Fitting an antibody Fv to cystatin B

The site on cystatin B, a small cysteine protease inhibitor, poses a mixed chemical problem. Nonpolar side chains sit among lysines, an aspartate and exposed loop backbone, so a binder has to cover the greasy parts without leaving polar groups buried and unpaired. All structures and outcomes here come from computation, and none has been measured.

The target sequence is MPIVGGPGQAKEADASIQQICNKIKACAEKKAGVNFSLFKAISYKTQVVAGTNYFIKVHVGGDVYAHVRVLNLSSNGGELQLTSIKYPKILSDPIEYF

The starting Fv is VH: EVQLVESGGGLVQPGGSLRLSCAASGFTFSDDYMHWVRQAPGKGLEWVASIKLSDGSTSYADSVKGRFTISADTSKNTAYLQMNSLRAEDTAVYYCARGDPEYPISDNFYWFAYWGQGTLVTVSS VL: DIQMTQSPSSLSASVGDRVTITCRASQSIVAFLAWYQQKPGKAPKLLIYSAQVLQSGVPSRFSGSRSGTDFTLTISSLQPEDFATYYCQQSRNLPLTFGQGTKVEIK

Folding the sequences together gives this model.
């Protein structure tokens, strides 16, 4: 059983995770300083905080990936905030907490 | 503001030893790395050694392995390079360097955002 | 070890010229590449990291690009203060390795 706020098992991304990525794509590009021609969610982990942290592995084209941390605040209907990005990453880099 | 200041360079005979210091300020200790990079006169840049500050793990270029030792004293915010069995080809300006501490912890801190001014080591009879 | 091959080794250009410097990795380094500028007697200065990301405070005339294992630093309009030697550096694998450098001289 994972510790509260600790690692969960990585899950394959679905349409709801892709919608999160779509909403924060522009912010991710600004933080990374690059325009991503592709921004496809691959897998993710979650962490219970005051809301939910999403740690998402995103395919950004060719052999390059990014890992994003998105906070979904539980108050007022779940506001999304991109809090961190790691770039560049590769496919074999596991999605971890950061 | 991050500052790095090297010291300890000088003239030394072949086979001799020197200890370089890199005094750091303006950053919070974390899983960051400190690096040494050298440049022989009129030549390019060569990575020498790295240390991960959180656990003390080290890496070395093959050209210095077994002769040089990188270390750090986090209480003094100082990294060191102990250079033994010095050779003429070790003659260079030695820079200490580090990544940008404002980004999340990552193995990608091997990009050198901050550099000291360098200290010259001359190995000559 | 990953060998970084820079070209040209030197070039001469006039103020206002578009300058292109190329760096080729001997194997895939994904986007784990940085560019540095070094002026005589000074420490190197980081210009670009992650192949394309401009370091804070670096003028927008500098840009980086990648095609496979080929990386390019471009100065869109050369200025007098851009006289320097430029180095690429890969950070994909240890040992960290630099290109041999490209000296940019103002005509």
């Amino acid at each position: 059983m994972p510790i509260v706020g600790g690692p969960g098992q990585a899950k394959e991304a679905d349409a709801s995770i892709q919608q999160i990525c779509n909403k924060i794509k522009a912010c991710a590009e600004k933080k990374a300083g690059v325009n991503f021609s592709l921004f496809k969610a691959i897998s993710y982990k979650t962490q219970v905080v005051a809301g939910t942290n999403y740690f998402i592995k995103v395919h950004v084209g060719g052999d390059v990936y990014a890992h994003v941390r998105v906070l979904n605040l539980s108050s007022n209907g779940g506001e999304l905030q991109l809090t961190s990005i790691k770039y560049p990453k590769i496919l074999s880099d596991p999605i971890e907490y950061f | 503001e991050v500052q790095l200041v090297e010291s300890g360079g000088g003239l030394v005979q072949p086979g001799g030893s020197l200890r370089l210091s890199c005094a750091a300020s303006g950053f919070t200790f974390s899983d960051d790395y400190m690096h040494w990079v050298r440049q022989a006169p009129g030549k390019g840049l060569e990575w020498v050694a790295s240390i991960k500050l959180s656990d003390g793990s080290t890496s070395y270029a093959d050209s210095v392995k077994g002769r040089f030792t990188i270390s750090a004293d986090t209480s003094k915010n100082t990294a060191y390079l102990q250079m033994n069995s010095l050779r003429a080809e070790d003659t260079a300006v030695y820079y200490c360097a580090r990544g940008d501490p404002e980004y999340p912890i990552s193995d990608n801190f091997y990009w050198f955002a901050y550099w000291g001014q360098g200290t010259l080591v001359t190995v000559s009879s | 070890d990953i060998q970084m091959t820079q070209s040209p080794s030197s070039l001469s250009a006039s103020v206002g010229d578009r300058v292109t410097i190329t760096c080729r990795a001997s194997q895939s380094i994904v986007a784990f590449l940085a560019w540095y500028q070094q002026k005589p007697g000074k420490a190197p200065k980081l210009l670009i990291y992650s192949a394309q990301v401009l370091q804070s405070g670096v003028p927008s005339r500098f840009s980086g690009s990648r095609s496979g294992t080929d990386f390019t630093l471009t100065i869109s309009s050369l200025q007098p203060e851009d006289f320097a030697t430029y180095y690429c550096q890969q950070s994909r694998n240890l040992p960290l390795t630099f290109g041999q450098g490209t000296k940019v001289e103002i005509k």

Numbering runs sequentially along each chain, not by an antibody scheme. Binder residues are marked heavy or light, and unmarked residues belong to the target. At the start, light A31, F32 and S50 and heavy W111 gather around P88. Light V30 rests on D63, V64 and I90, light Q52 lies against V34, and light R66 forms a salt bridge with D63. Each step modifies the best design so far, the incumbent, and is judged against it.

Step 1 is light Y49H, at a framework tyrosine with no steady hold on the target. Carrying it, the binder is predicted to attach more firmly, and it becomes the incumbent. The histidine makes no steady contact either, and heavy W111 comes off P88, so the contacts do not explain the gain.

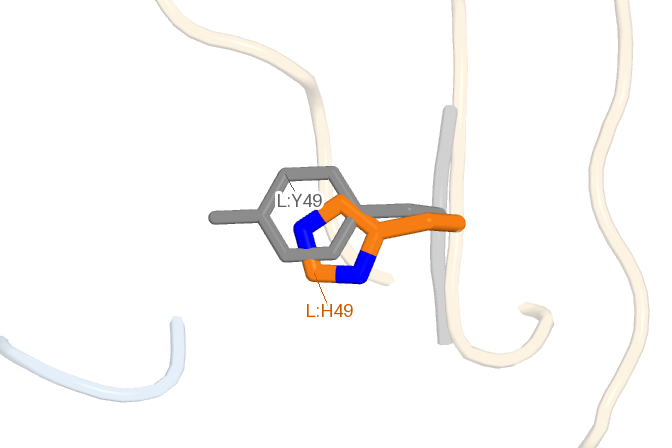
Light Y49H, with the old side chain gray and the new one orange; target residues are blue in these close-ups, but none is near enough to appear here. The close-ups each come from a single predicted structure, whose polar contacts are dashed; only those that persist from model to model count as bonds in the text.

Step 2 is heavy Y103I in CDR-H3, where the tyrosine only grazes K31. The predicted binding outcome is a wash, so the incumbent stays. Isoleucine finds no steady partner, heavy P104 settles on I85, and heavy D107 loses a salt bridge to K89. Those changes may offset each other.

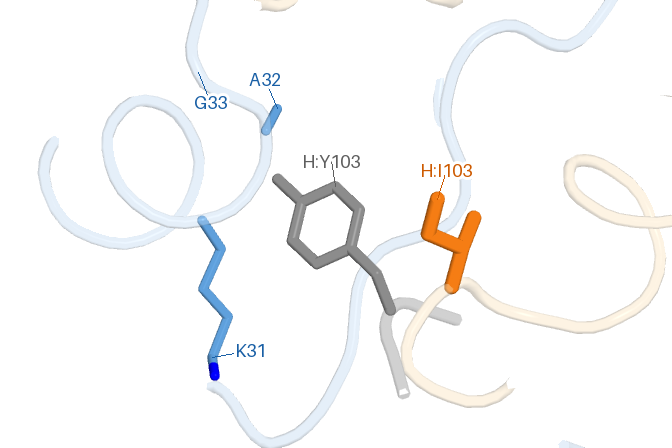
Heavy Y103I beside target K31, A32 and G33.

Step 3 is light V53G in CDR-L2, removing a valine that sits against A32 and Y87. Computed affinity increases, and the swap is kept. Glycine only brushes A32, G33 and V34, but neighboring light L54 gains a backbone-to-backbone hydrogen bond with G33. Losing the branched side chain probably lets the two main chains approach, which seems worth more than the valine's packing.

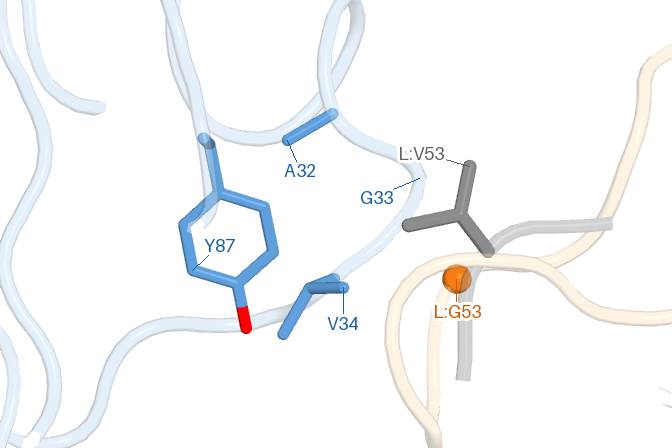
Light V53G with target A32, G33, V34 and Y87.

Step 4 combines heavy D107T, heavy W111L and light S50D. In the incumbent, heavy D107 lies against K86 and pairs with K89, heavy W111 is back on P88, and light S50 touches Y87 and P88. Together the swaps are predicted to loosen binding greatly and are dropped. No reliable bound arrangement emerges. Losing a salt bridge or pushing a carboxylate against two rings could each hurt, but their effects cannot be separated.

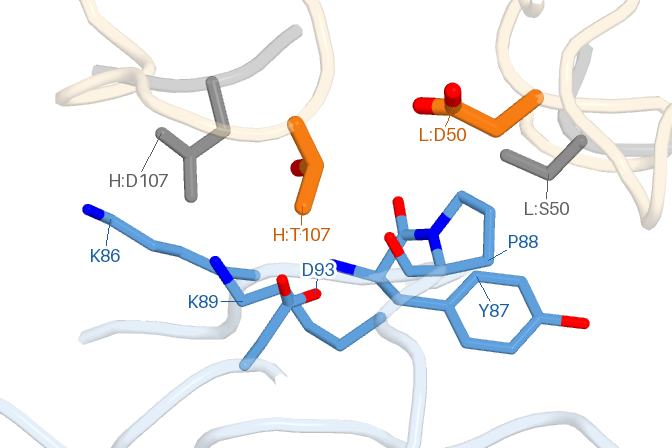
Heavy D107T and light S50D near target K86, Y87, P88 and K89.

Step 5 brings heavy Y103R, light F32L and light L54P. The tyrosine has no steady contact, the phenylalanine in CDR-L1 covers P88, and the leucine bonds to G33 through its backbone. The thing to know about this trio is that it sharply weakens the modelled interaction, so the incumbent stands. The complex is too uncertain to read. Proline has no backbone NH to donate, leucine lacks a flat face, and arginine adds positive charge near lysines, so all three are suspects.

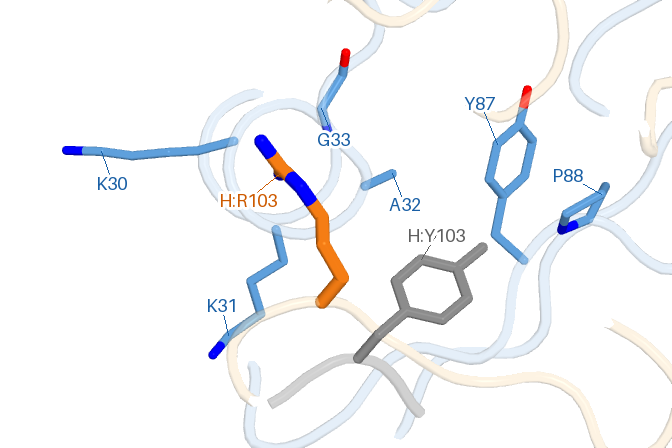
Heavy Y103R with target K30, K31, A32, Y87 and P88.

Step 6 tries heavy D107N, light F32Y and light G53L, at residues that respectively pair with K89, cover P88 and skim A32 through V34. The set makes predicted binding far weaker and is discarded, with no dependable placement of the Fv. It removes a charge, adds a hydroxyl at a nonpolar contact and restores bulk near G33, and any of these might be responsible.

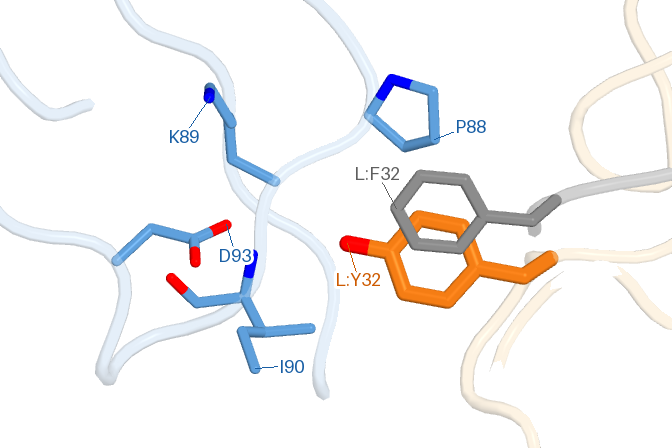
Light F32Y near target P88, K89, I90 and D93.

Step 7 is light H49M, replacing a histidine that now just reaches A32. With methionine, the binder is expected to hold less firmly, so histidine stays. The new side chain has no steady contact, and it may be a poor substitute for a polar ring beside exposed backbone.

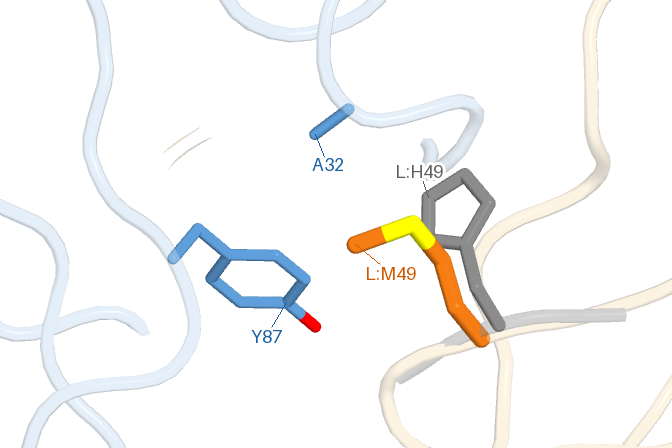
Light H49M with target A32 and Y87.

Step 8 is light H49L, giving up the same faint touch on A32. The computed outcome is a loss, and the incumbent remains. Leucine also fails to engage the target. Since histidine beats tyrosine, methionine and leucine, the position seems to prefer something both compact and polar.

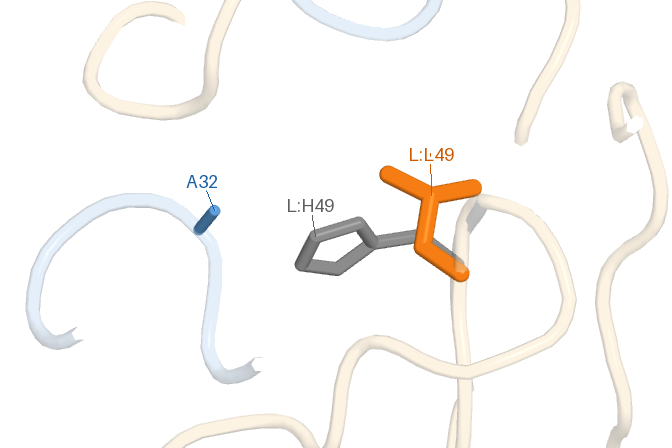
Light H49L beside target A32.

Step 9 joins heavy W111M and F112R in CDR-H3 with light Q52N in CDR-L2. The tryptophan rests on P88, the phenylalanine has no steady contact, and the glutamine grazes G33 and V34. Predicted affinity rises, and all three swaps carry forward. Neither new heavy residue holds the target, while light N52 packs against V34 and hydrogen bonds to Y87. Light S50 adds a bond to the Y87 backbone, and light L54 closes against G33. The shorter amide may seat the loop better, although this step cannot credit one swap.

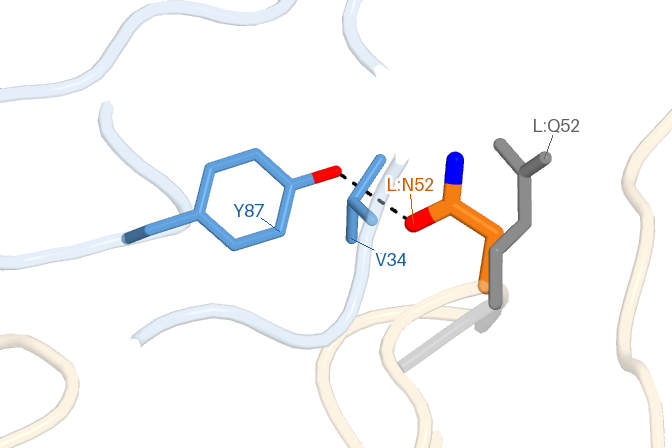
Light Q52N with target V34 and Y87.

Step 10 is light S50W, at the serine that nestles against Y87 and P88 and bonds to the Y87 backbone. In the model this loosens binding drastically, and it is rejected. No trustworthy pose results. Most likely the indole cannot fit where a small hydroxyl did.

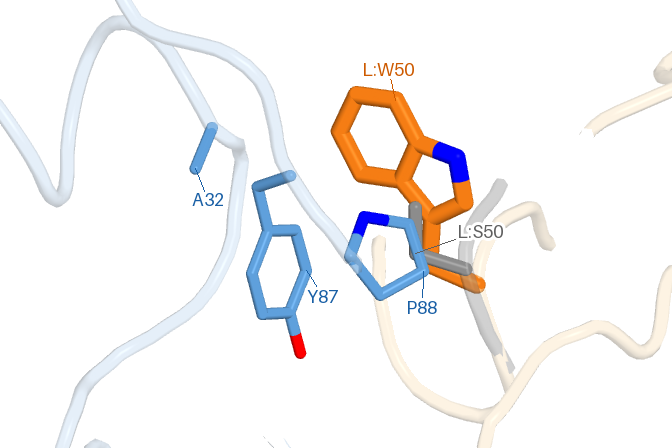
Light S50W with target A32, Y87 and P88.

Step 11 is light F32I, replacing the ring that spans P88 and I90. It greatly weakens the predicted interaction, so phenylalanine stays. Isoleucine hardly reaches P88, and light A31 loses its contact there too. Hydrophobicity alone appears insufficient, perhaps because proline packs well on a flat aromatic face.

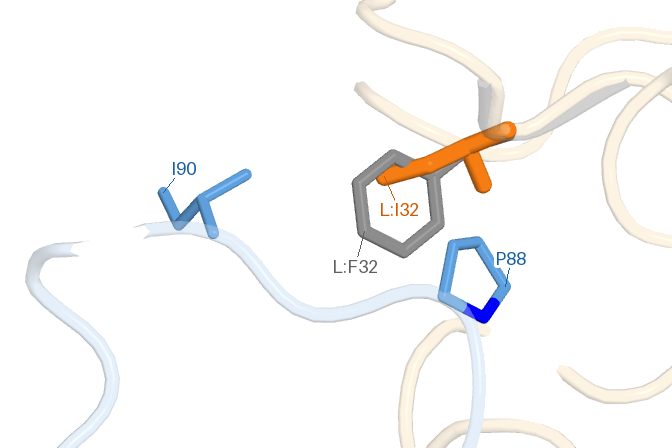
Light F32I with target P88 and I90.

Step 12 groups heavy P104S, light S50G and light R92Y. The proline skims S84, I85 and K86, the serine bonds to Y87 and touches P88, and the CDR-L3 arginine grazes I90. They make computed binding weaker and are not kept. Heavy S104 only brushes K86, light G50 keeps just faint contact with Y87 and P88, and light Y92 has no steady partner, though light F32 picks up K89. The missing serine hydrogen bond is a plausible cause, but it is not isolated.

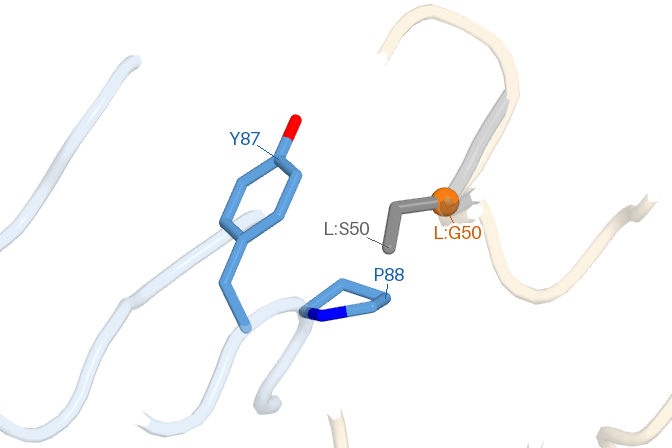
Light S50G with target Y87 and P88.

Step 13 is light N52F, at the asparagine that touches V34 and bonds to Y87. The binder is predicted to attach less firmly, and the incumbent holds. Phenylalanine still packs against V34, but it cannot make the hydrogen bond, and light L54 stops packing on G33. Covering the valine is apparently not enough.

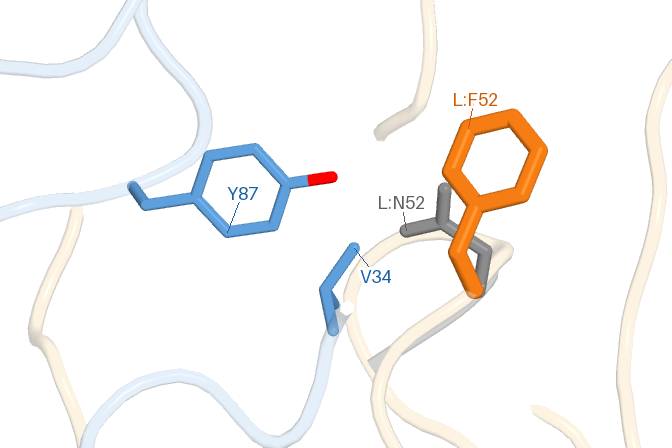
Light N52F with target V34 and Y87.

Step 14 is light N52G, stripping away the side chain that meets V34 and Y87. The modelled outcome is a loss, so asparagine stays. Glycine only skims G33 and V34, and light L54 again loses its packing. Larger and smaller replacements both forfeit the Y87 bond, which suggests that a well-placed amide is what counts.

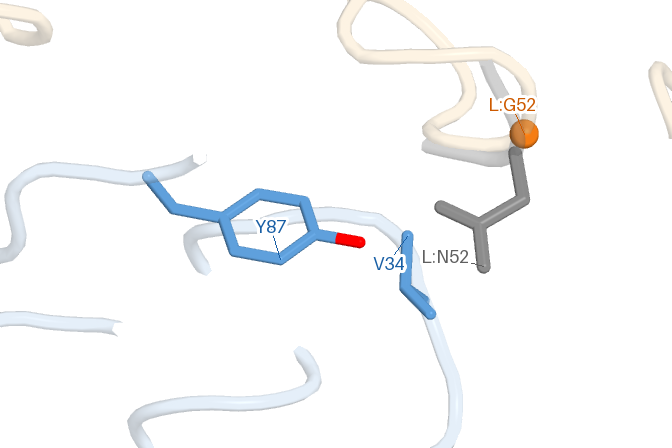
Light N52G with target V34 and Y87.

Step 15 is heavy Y103F, where the tyrosine now lies against K31 and I85. Predicted affinity roughly matches the incumbent's, which is retained. Phenylalanine contacts A32, I85 and Y87 instead. Given the earlier isoleucine result, this position seems to tolerate different hydrophobic side chains and to need no hydroxyl.

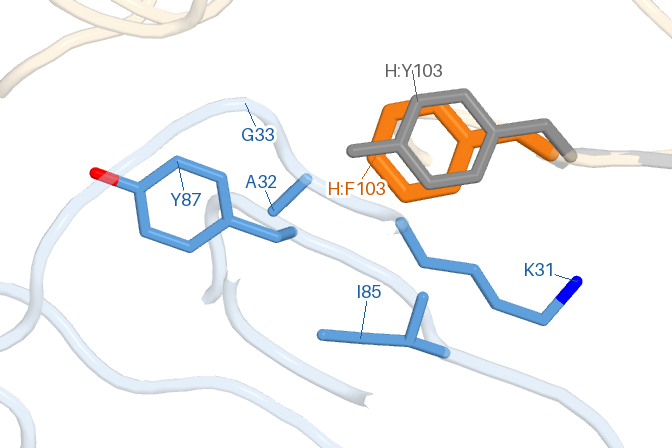
Heavy Y103F with target K31, A32, G33, I85 and Y87.

The overall best is the step 9 design, carrying light Y49H, Q52N and V53G with heavy W111M and F112R. It is predicted to bind far better than the start, with moderate confidence in its interface.

Its sequence is VH: EVQLVESGGGLVQPGGSLRLSCAASGFTFSDDYMHWVRQAPGKGLEWVASIKLSDGSTSYADSVKGRFTISADTSKNTAYLQMNSLRAEDTAVYYCARGDPEYPISDNFYMRAYWGQGTLVTVSS VL: DIQMTQSPSSLSASVGDRVTITCRASQSIVAFLAWYQQKPGKAPKLLIHSANGLQSGVPSRFSGSRSGTDFTLTISSLQPEDFATYYCQQSRNLPLTFGQGTKVEIK

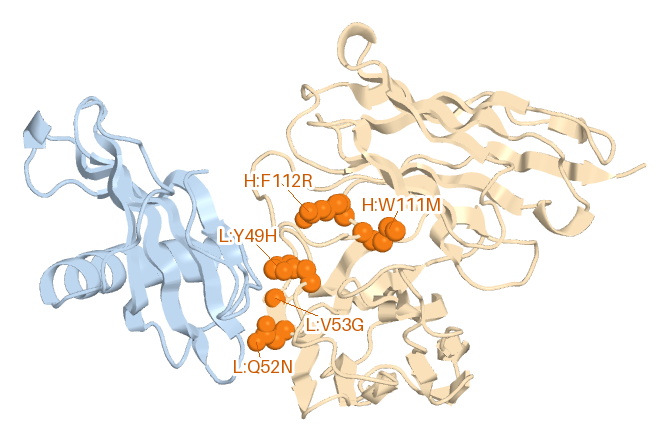
The final complex, with the target pale blue, the binder pale orange and side chains that differ from the start as orange spheres.

The predictions favor a binder that encloses P88 and pairs with the backbone around it. Light F32 supplies an aromatic face over P88 and I90, flanked by light A31 and heavy Y110 on the proline and light V30 on the isoleucine, while heavy S106 bonds to the P88 backbone. Along Y87 and the A32 to V34 stretch, they favor compact residues: serine at light 50, asparagine at light 52, and glycine at light 53, which appears to let light L54 bond to G33. Histidine is preferred at light 49 and bonds to the A32 backbone in the final model.

Charges are matched by heavy D107 against K86 and K89 and by light R66 against D63, though neither is tested alone. Heavy 103 has some latitude. The predictions argue against bulk at light 50, isoleucine in place of the ring at light 32, and side chains at light 49 or 52 that cannot hydrogen bond.